A nanobody against an OsmC family protein

The target is an OsmC family protein from an Anaerolineae bacterium, and the sequence used may be one domain of it. Its site is a set of strands, rich in glutamate and small polar residues, together with a neighboring helix and a little of a loop. The binder is a nanobody of 112 residues. Every structure and every effect on binding described here is a computational prediction, not a measurement.

Target sequence: MAKVSVTWQREDLLLEAENDTGNKIMLDSSASGVGKNRGARPLQLLLMGLAGCTSMDVISILKKMREPLEDFHVDVNAEQATEHPHVYTEIHVEYVITGDVKEESVQKAIRLSEERYCSANAMLRQAATITSSYRIIRPEPMPA

Starting binder sequence: EVQLVESGGGLVQAGGSLRLSCVASGINANVKHMAWYRQPPGNERDWVATIAKSFINYADSVKGRFTVSRDNAKNTLYLQMNSLEPEDTATYYCWDTLTWIWGQGTLVTVSS

In silico complex, binder last:
């Protein structure tokens, strides 16, 4: 059973979200509305959840493969429908992996996450087209 | 059953231009969500560009010189390469970012 809470901070649309172990995230509306960008917009949390979920999978899998991972990040870009309720229609996940890692291992780790382990991907791909790509940044070769 | 076939590679002088094509064929084939990668001789495969419905991203090394486009009616993806440098020498692959299907590759050699 999963539980989260959202509490209005009694100022405009500023909200505080809290999980069941005390971690907090601020939510706000966009600057064009009543918000002041003091937190993420609620819909962005879906993208952050997707990025975080798959990041934990890919990092874990690459470490289990003993690949020399040096750094990692994910960029997520999404398009929204023009009509209400402006759902995400297309989501693209770009993996940026730094290290002298094998391309085959990177491909395998991402495919395992996207097809088997990432709950956020499994949920969101029922509502949006999810595409992905990867970039491997290799450190300069060590002197022989 | 979807297949991607690149063409248009060849030998070109530094400063020159080439246009690569990638044709998608098979049941439900399309070029809506695609990328270009390249593999220099003796090196690992590098990302070049990604094209989706409403955005195109380029690697810094090709930005301003390369342009991705597509013709959805012909299921064809293009890579226009201008101001080519010897460092652009590589086998170029198209890749479907939805299905993760690779093309066979087409070799581009840029001579000085």
């Amino acid at each position: 059973m999963a539980k989260v809470s959202v509490t209005w901070q009694r100022e405009d649309l500023l909200l505080e979200a809290e999980n069941d172990t005390g971690n907090k995230i601020m939510l706000d509306s966009s600057a064009s509305g009543v918000g002041k960008n003091r937190g993420a917009r609620p819909l962005q949390l879906l993208l952050m959840g997707l990025a975080g979920c798959t990041s934990m999978d890919v990092i874990s899998i690459l470490k289990k493969m003993r690949e020399p991972l040096e750094d990692f990040h994910v960029d997520v870009n999404a398009e929204q429908a023009t009509e209400h309720p402006h759902v995400y229609t297309e989501i693209h996940v770009e993996y940026v992996i730094t290290g002298d890692v094998k391309e085959e291992s990177v491909q395998k780790a991402i495919r395992l996450s996207e097809e088997r382990y990432c709950s956020a991907n499994a949920m969101l791909r029922q509502a949006a087209t999810i595409t992905s790509s990867y970039r491997i940044i290799r450190p300069e070769p060590m002197p022989a | 059953e979807v297949q991607l076939v690149e063409s248009g590679g060849g030998l070109v002088q530094a400063g020159g231009s080439l246009r690569l094509s990638c044709v998608a064929s098979g049941i439900n084939a399309n070029v809506k969500h695609m990328a270009w990668y390249r593999q220099p001789p003796g090196n690992e495969r590098d990302w070049v560009a990604t094209i989706a419905k409403s955005f195109i991203n380029y690697a810094d090394s090709v930005k301003g010189r390369f342009t991705v486009s597509r013709d959805n009616a012909k299921n064809t993806l293009y890579l226009q390469m201008n101001s080519l440098e010897p460092e652009d020498t590589a086998t170029y692959y198209c890749w479907d970012t939805l299905t993760w299907i690779w093309g066979q590759g087409t070799l581009v050699t840029v001579s000085s």

Numbering runs sequentially along each chain and follows no antibody scheme. Each round makes one or more replacements in the parent sequence, meaning the best design so far, and is judged against it.

Round 1 makes H33P in the binder's CDR1, where histidine hydrogen-bonds to target E90 and rests against T131. With proline in the binder, predicted affinity falls, and the parent sequence stays. Proline touches target H92 and T131 but has no donor for E90, and binder K53 also loses contact with that glutamate. The missing hydrogen bond is a likely cost.

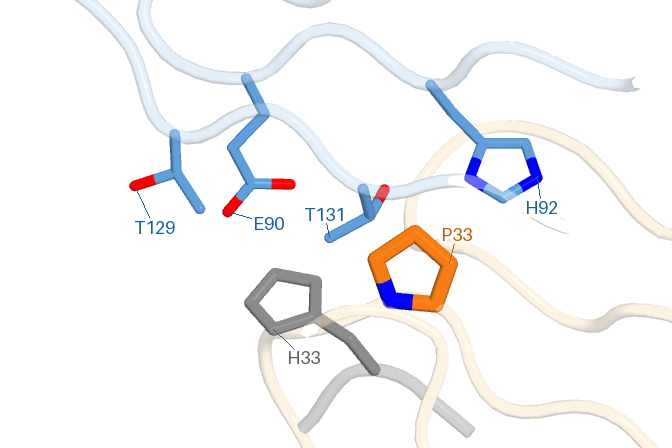
H33P beside target E90, H92, T129 and T131, with the old side chain in gray, the new one in orange and target residues in blue. Each close-up shows one of several predicted models, with close polar atoms joined by dashes; some don't hold up in repeat predictions, and the text doesn't count them.

Round 2 makes K53G in CDR2. The lysine lies against target E79 and E90 without forming a salt bridge. The computed effect is favorable for binding, and K53G enters the parent sequence. Glycine hardly reaches either glutamate, but binder A52 now meets target H92, and binder N57 hydrogen-bonds to target E94. Removing a long side chain and freeing the backbone probably lets the loop settle against the strands.

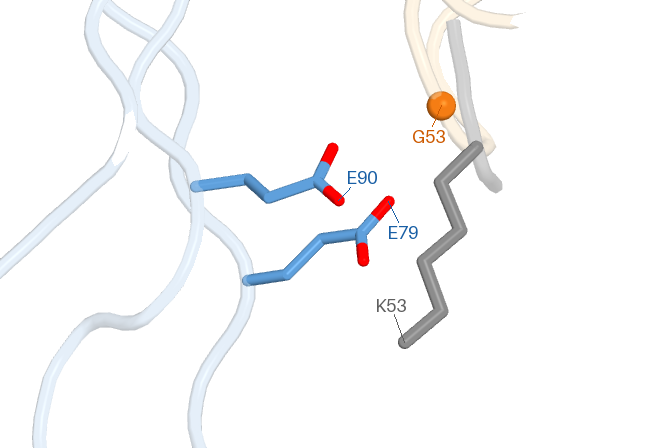
K53G with target E79 and E90.

Round 3 tries A52H, also in CDR2, where the alanine's methyl group sits against target H92. As far as modelled binding goes, the replacement is detrimental, and it is dropped. Histidine touches target E90 as well as H92, but the hydrogen bonds from binder H33 to target E90 and from the binder's S54 side chain to target E79 disappear. Binder F55 also leaves target N77. The ring seems to crowd its neighbors out of position.

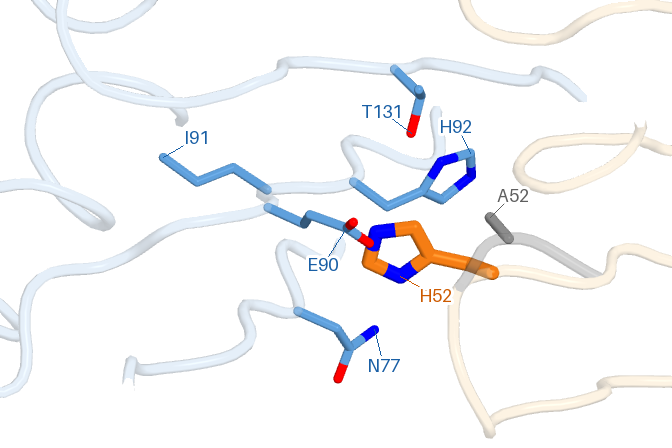
A52H among target N77, E90, I91, H92 and T131.

Round 4 makes W100Y in CDR3. The tryptophan covers target Q107, I110, R111 and Y134 and hydrogen-bonds to S132. There is reason to expect that binding becomes neither stronger nor weaker, so the parent sequence is unchanged. Tyrosine keeps only R111 among those packing partners, but hydrogen-bonds to target E114 and S132. The added polar contact plausibly offsets the smaller ring.

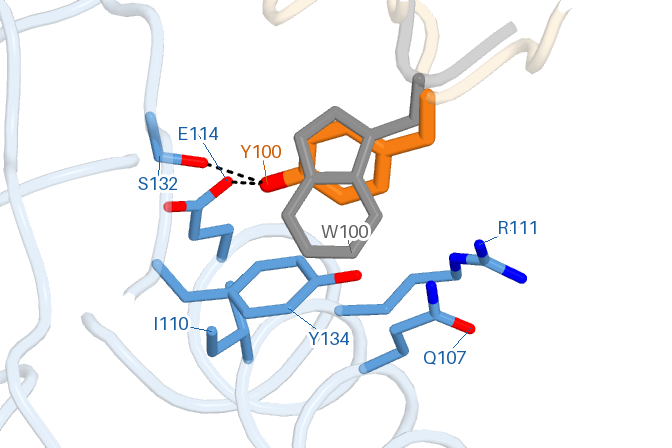
W100Y with target Q107, I110, R111, E114, S132 and Y134.

Round 5 tests T50I in CDR2, where threonine is in contact with target H92. Putting isoleucine here lowers the predicted affinity, and threonine stays. The H92 contact survives, while binder N57 loses its hydrogen bond to target E94. A larger side chain with no hydroxyl may fit this polar patch poorly.

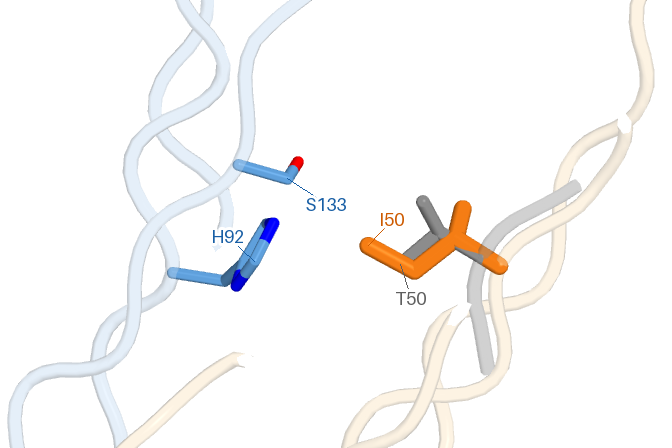
T50I near target H92 and S133.

Round 6 makes T97S in CDR3. The threonine lies against target H92 and S132, and its backbone hydrogen-bonds to the backbone of S132. The predicted effect on binding is neutral, and the replacement is not kept. Serine only grazes target H92, T131 and S132. The thinner contact carries no evident penalty, which suggests that threonine's methyl group adds little.

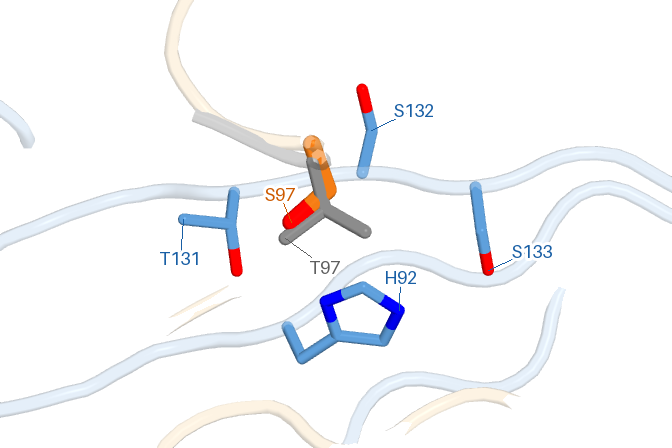
T97S alongside target H92, T131, S132 and S133.

Round 7 makes W95Y, at the base of CDR3, where tryptophan spans target S132, S133 and Y134. For binding the target, the change is predicted to be beneficial, and it joins K53G in the parent sequence. Tyrosine just brushes target S132 and Y134. Meanwhile binder W100 gives up target Q107, I110 and its hydrogen bond to S132, and comes to rest on E114 and E115. The smaller ring may let CDR3 sit more comfortably along the helix, though the contacts alone do not establish why it helps.

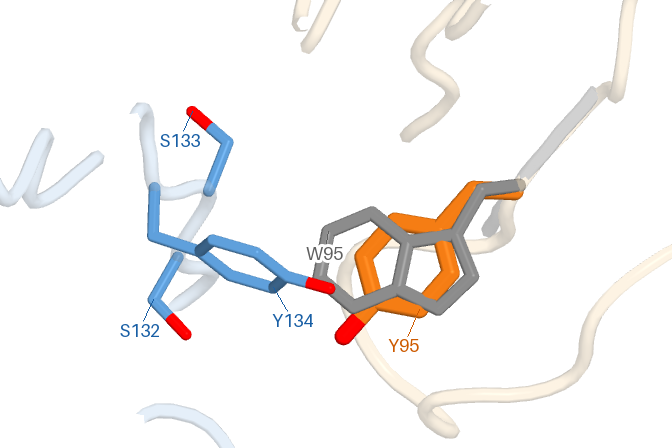
W95Y facing target S132, S133 and Y134.

Round 8 combines G53D/L98M. In CDR2 the glycine scarcely touches target E79 and E90, and in CDR3 the leucine leans on target T131. The pair is expected to make binding much weaker, and both are discarded. The model no longer places the binder reliably, so no new contacts can be described. An aspartate close to two glutamates could be repelled, but its effect cannot be separated from that of the methionine.

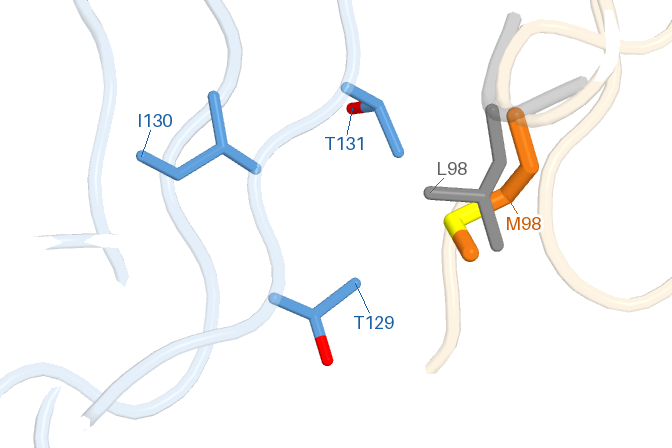
L98M, one replacement of the pair, with target T129, I130 and T131.

Round 9 makes H33Y. In the current parent sequence, this histidine hydrogen-bonds to target E90 and touches T129 and T131. With tyrosine in its place, predicted affinity holds, and histidine is retained. Tyrosine preserves these contacts and also lies against E90. Binder K32 gains a salt bridge to that glutamate, while binder S54 loses its backbone hydrogen bond to target E79. Taken with the proline result, this suggests that position 33 benefits from a donor for E90, which either ring can supply.

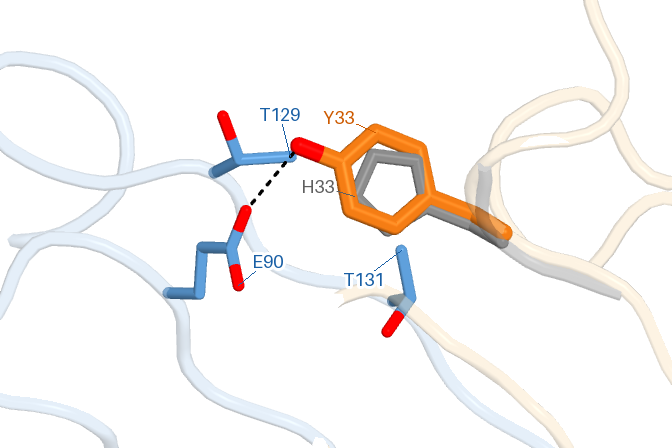
H33Y with target E90, T129 and T131.

Round 10 combines F55Q/Y95F. The phenylalanine in CDR2 covers target N77, H92 and E94, while the tyrosine in CDR3 lightly touches target S132 and Y134. The joint effect is computed to be neutral, and neither is carried forward. Glutamine keeps only N77, the new phenylalanine skims S132, and the bond between binder N57 and target E94 is lost. Binder W100 moves off target E114 and E115, back to Q107 and I110, and hydrogen-bonds to the S132 backbone. Each replacement may be harmless, or a gain may be hiding a loss.

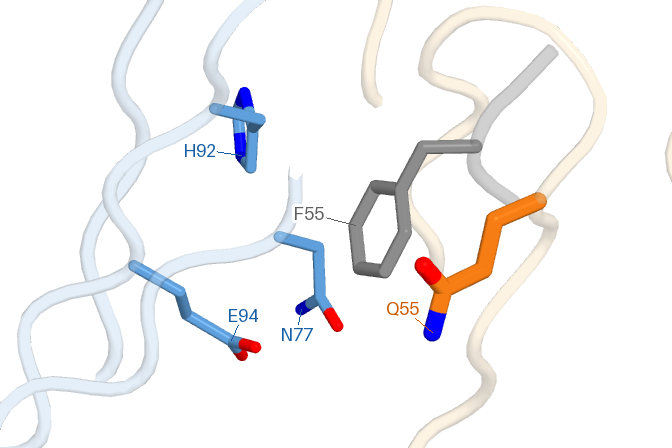
F55Q, one replacement of the pair, with target N77, H92 and E94.

Round 11 makes F55N alone, removing the same ring from target N77, H92 and E94. Where predicted binding is concerned, this is detrimental, and phenylalanine stays. Asparagine makes only a glancing contact with target E79, and binder N57 again loses target E94. That bond also vanishes in the neutral round 10, so the likelier difference is that asparagine is too short to keep any of the ring's contacts. The comparison is imperfect because glutamine came with Y95F.

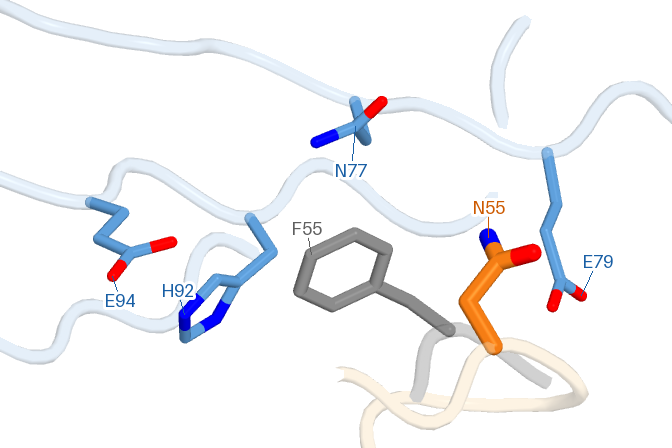
F55N near target N77, E79, H92 and E94.

Round 12 combines N28D/W100Y. The asparagine in CDR1 has no stable contact with the target, and the tryptophan now rests on target R111, E114 and E115. There is reason to expect stronger binding from the pair, and both enter the parent sequence. Aspartate likewise makes no lasting contact. Tyrosine stays against R111 and E115 and hydrogen-bonds to E114, and binder W102, in the framework, gains contact with target Y134. A hydroxyl suits the acidic side of this helix, yet W100Y alone is neutral in round 4, before W95Y. The gain could come from that altered setting, from N28D, or from both.

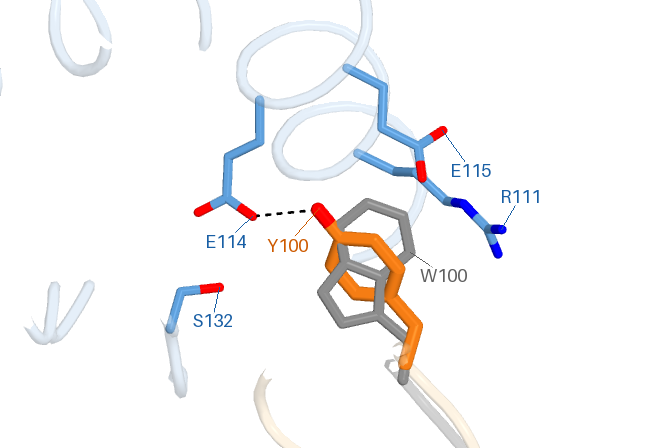
W100Y, one replacement of the pair, with target R111, E114, E115 and S132.

Round 13 combines H33I/Y100S. The histidine hydrogen-bonds to target E90 and touches T131, and the tyrosine meets target R111, E114 and E115. When both replacements go into the binder, predicted affinity falls steeply, and the parent sequence stands. No dependable bound arrangement emerges. Isoleucine cannot donate to E90, and serine is probably too short to cover the helix, so two anchors may fail together. Their separate shares are unknown.

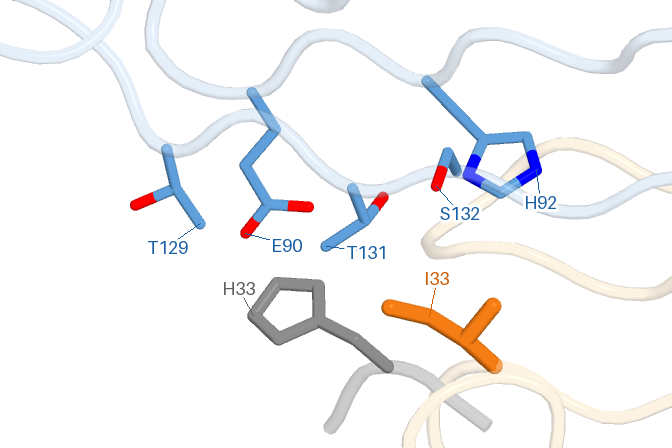
H33I, one replacement of the pair, with target E90, H92, T129, T131 and S132.

Round 14 makes S54R in CDR2, where serine hydrogen-bonds to target E79 through both backbone and side chain. The modelled effect is strongly unfavorable for binding, and serine stays. Arginine keeps the backbone bond and lies along E79, but forms neither a side-chain hydrogen bond nor a salt bridge. Binder F55 loses target E94, and binder W102 loses target Y134. Despite its complementary charge, arginine appears too long for a spot where a short hydroxyl fits.

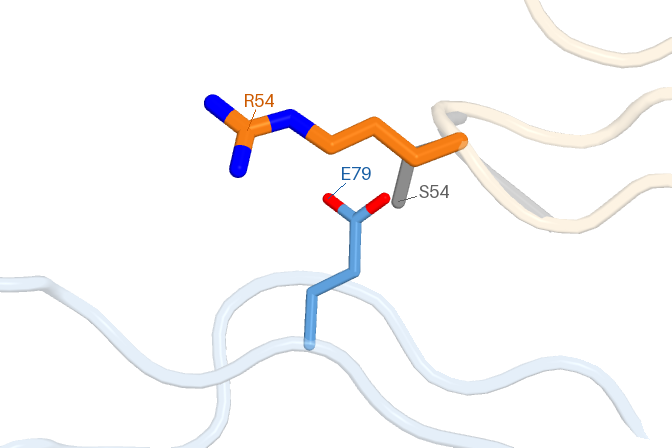
S54R beside target E79.

Round 15 makes T99K in CDR3, at a threonine with no persistent target contact. As far as binding goes, the replacement is predicted to be neutral, and it is not kept. Lysine finds no steady partner either, which probably explains why the added charge matters so little.

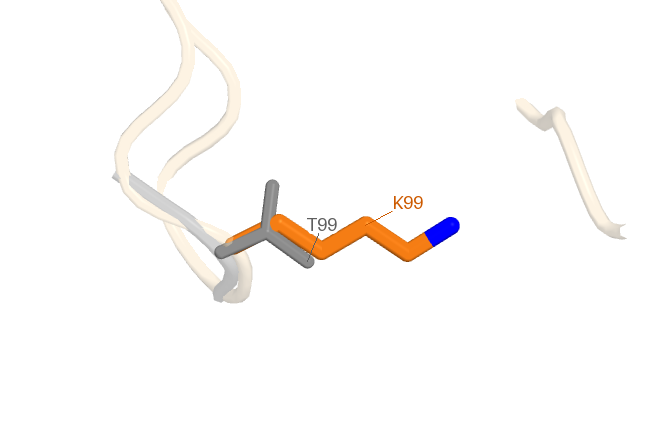
T99K, with no target residue close enough to be drawn.

The best design is the parent sequence from round 12, carrying N28D/K53G/W95Y/W100Y. It is predicted to bind far better than the starting design, and its interface is modelled with confidence.

Final binder sequence: EVQLVESGGGLVQAGGSLRLSCVASGIDANVKHMAWYRQPPGNERDWVATIAGSFINYADSVKGRFTVSRDNAKNTLYLQMNSLEPEDTATYYCYDTLTYIWGQGTLVTVSS

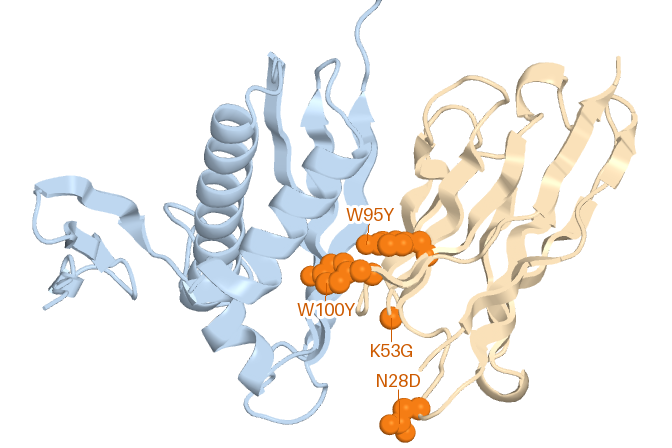
The whole final complex, with the target in pale blue, the binder in pale orange and the side chains that differ from the start as orange spheres.

On the target's strands, the predictions favor well-placed hydrogen-bond donors and modest bulk. Binder position 33 suits histidine or tyrosine, reaching target E90, and position 54 suits a serine paired with target E79. Binder T50, A52 and F55 gather around target H92, with T50 also bonding to target S133 and binder N57 to target E94. Glycine is preferred to lysine at binder position 53, and tyrosine to tryptophan at 95. Threonine or serine serves at binder position 97, beside target S132, while binder L98 rests on target T131.

At the helix, the predictions favor an aromatic residue at binder position 100, against target R111 and within reach of E114. The framework supplies further contacts that no round tests: binder Y37 and W102 meet target Y134, binder W47 meets target R135, and binder E44 and R45 form salt bridges with target R138 and E103, respectively.

The predictions argue against proline at binder position 33, isoleucine at 50, histidine at 52, arginine at 54 and asparagine at 55, and against the pairs G53D/L98M and H33I/Y100S. Although the site is rich in glutamate, long basic side chains in CDR2 fare worse in these models than small residues that appear to let the loop lie close.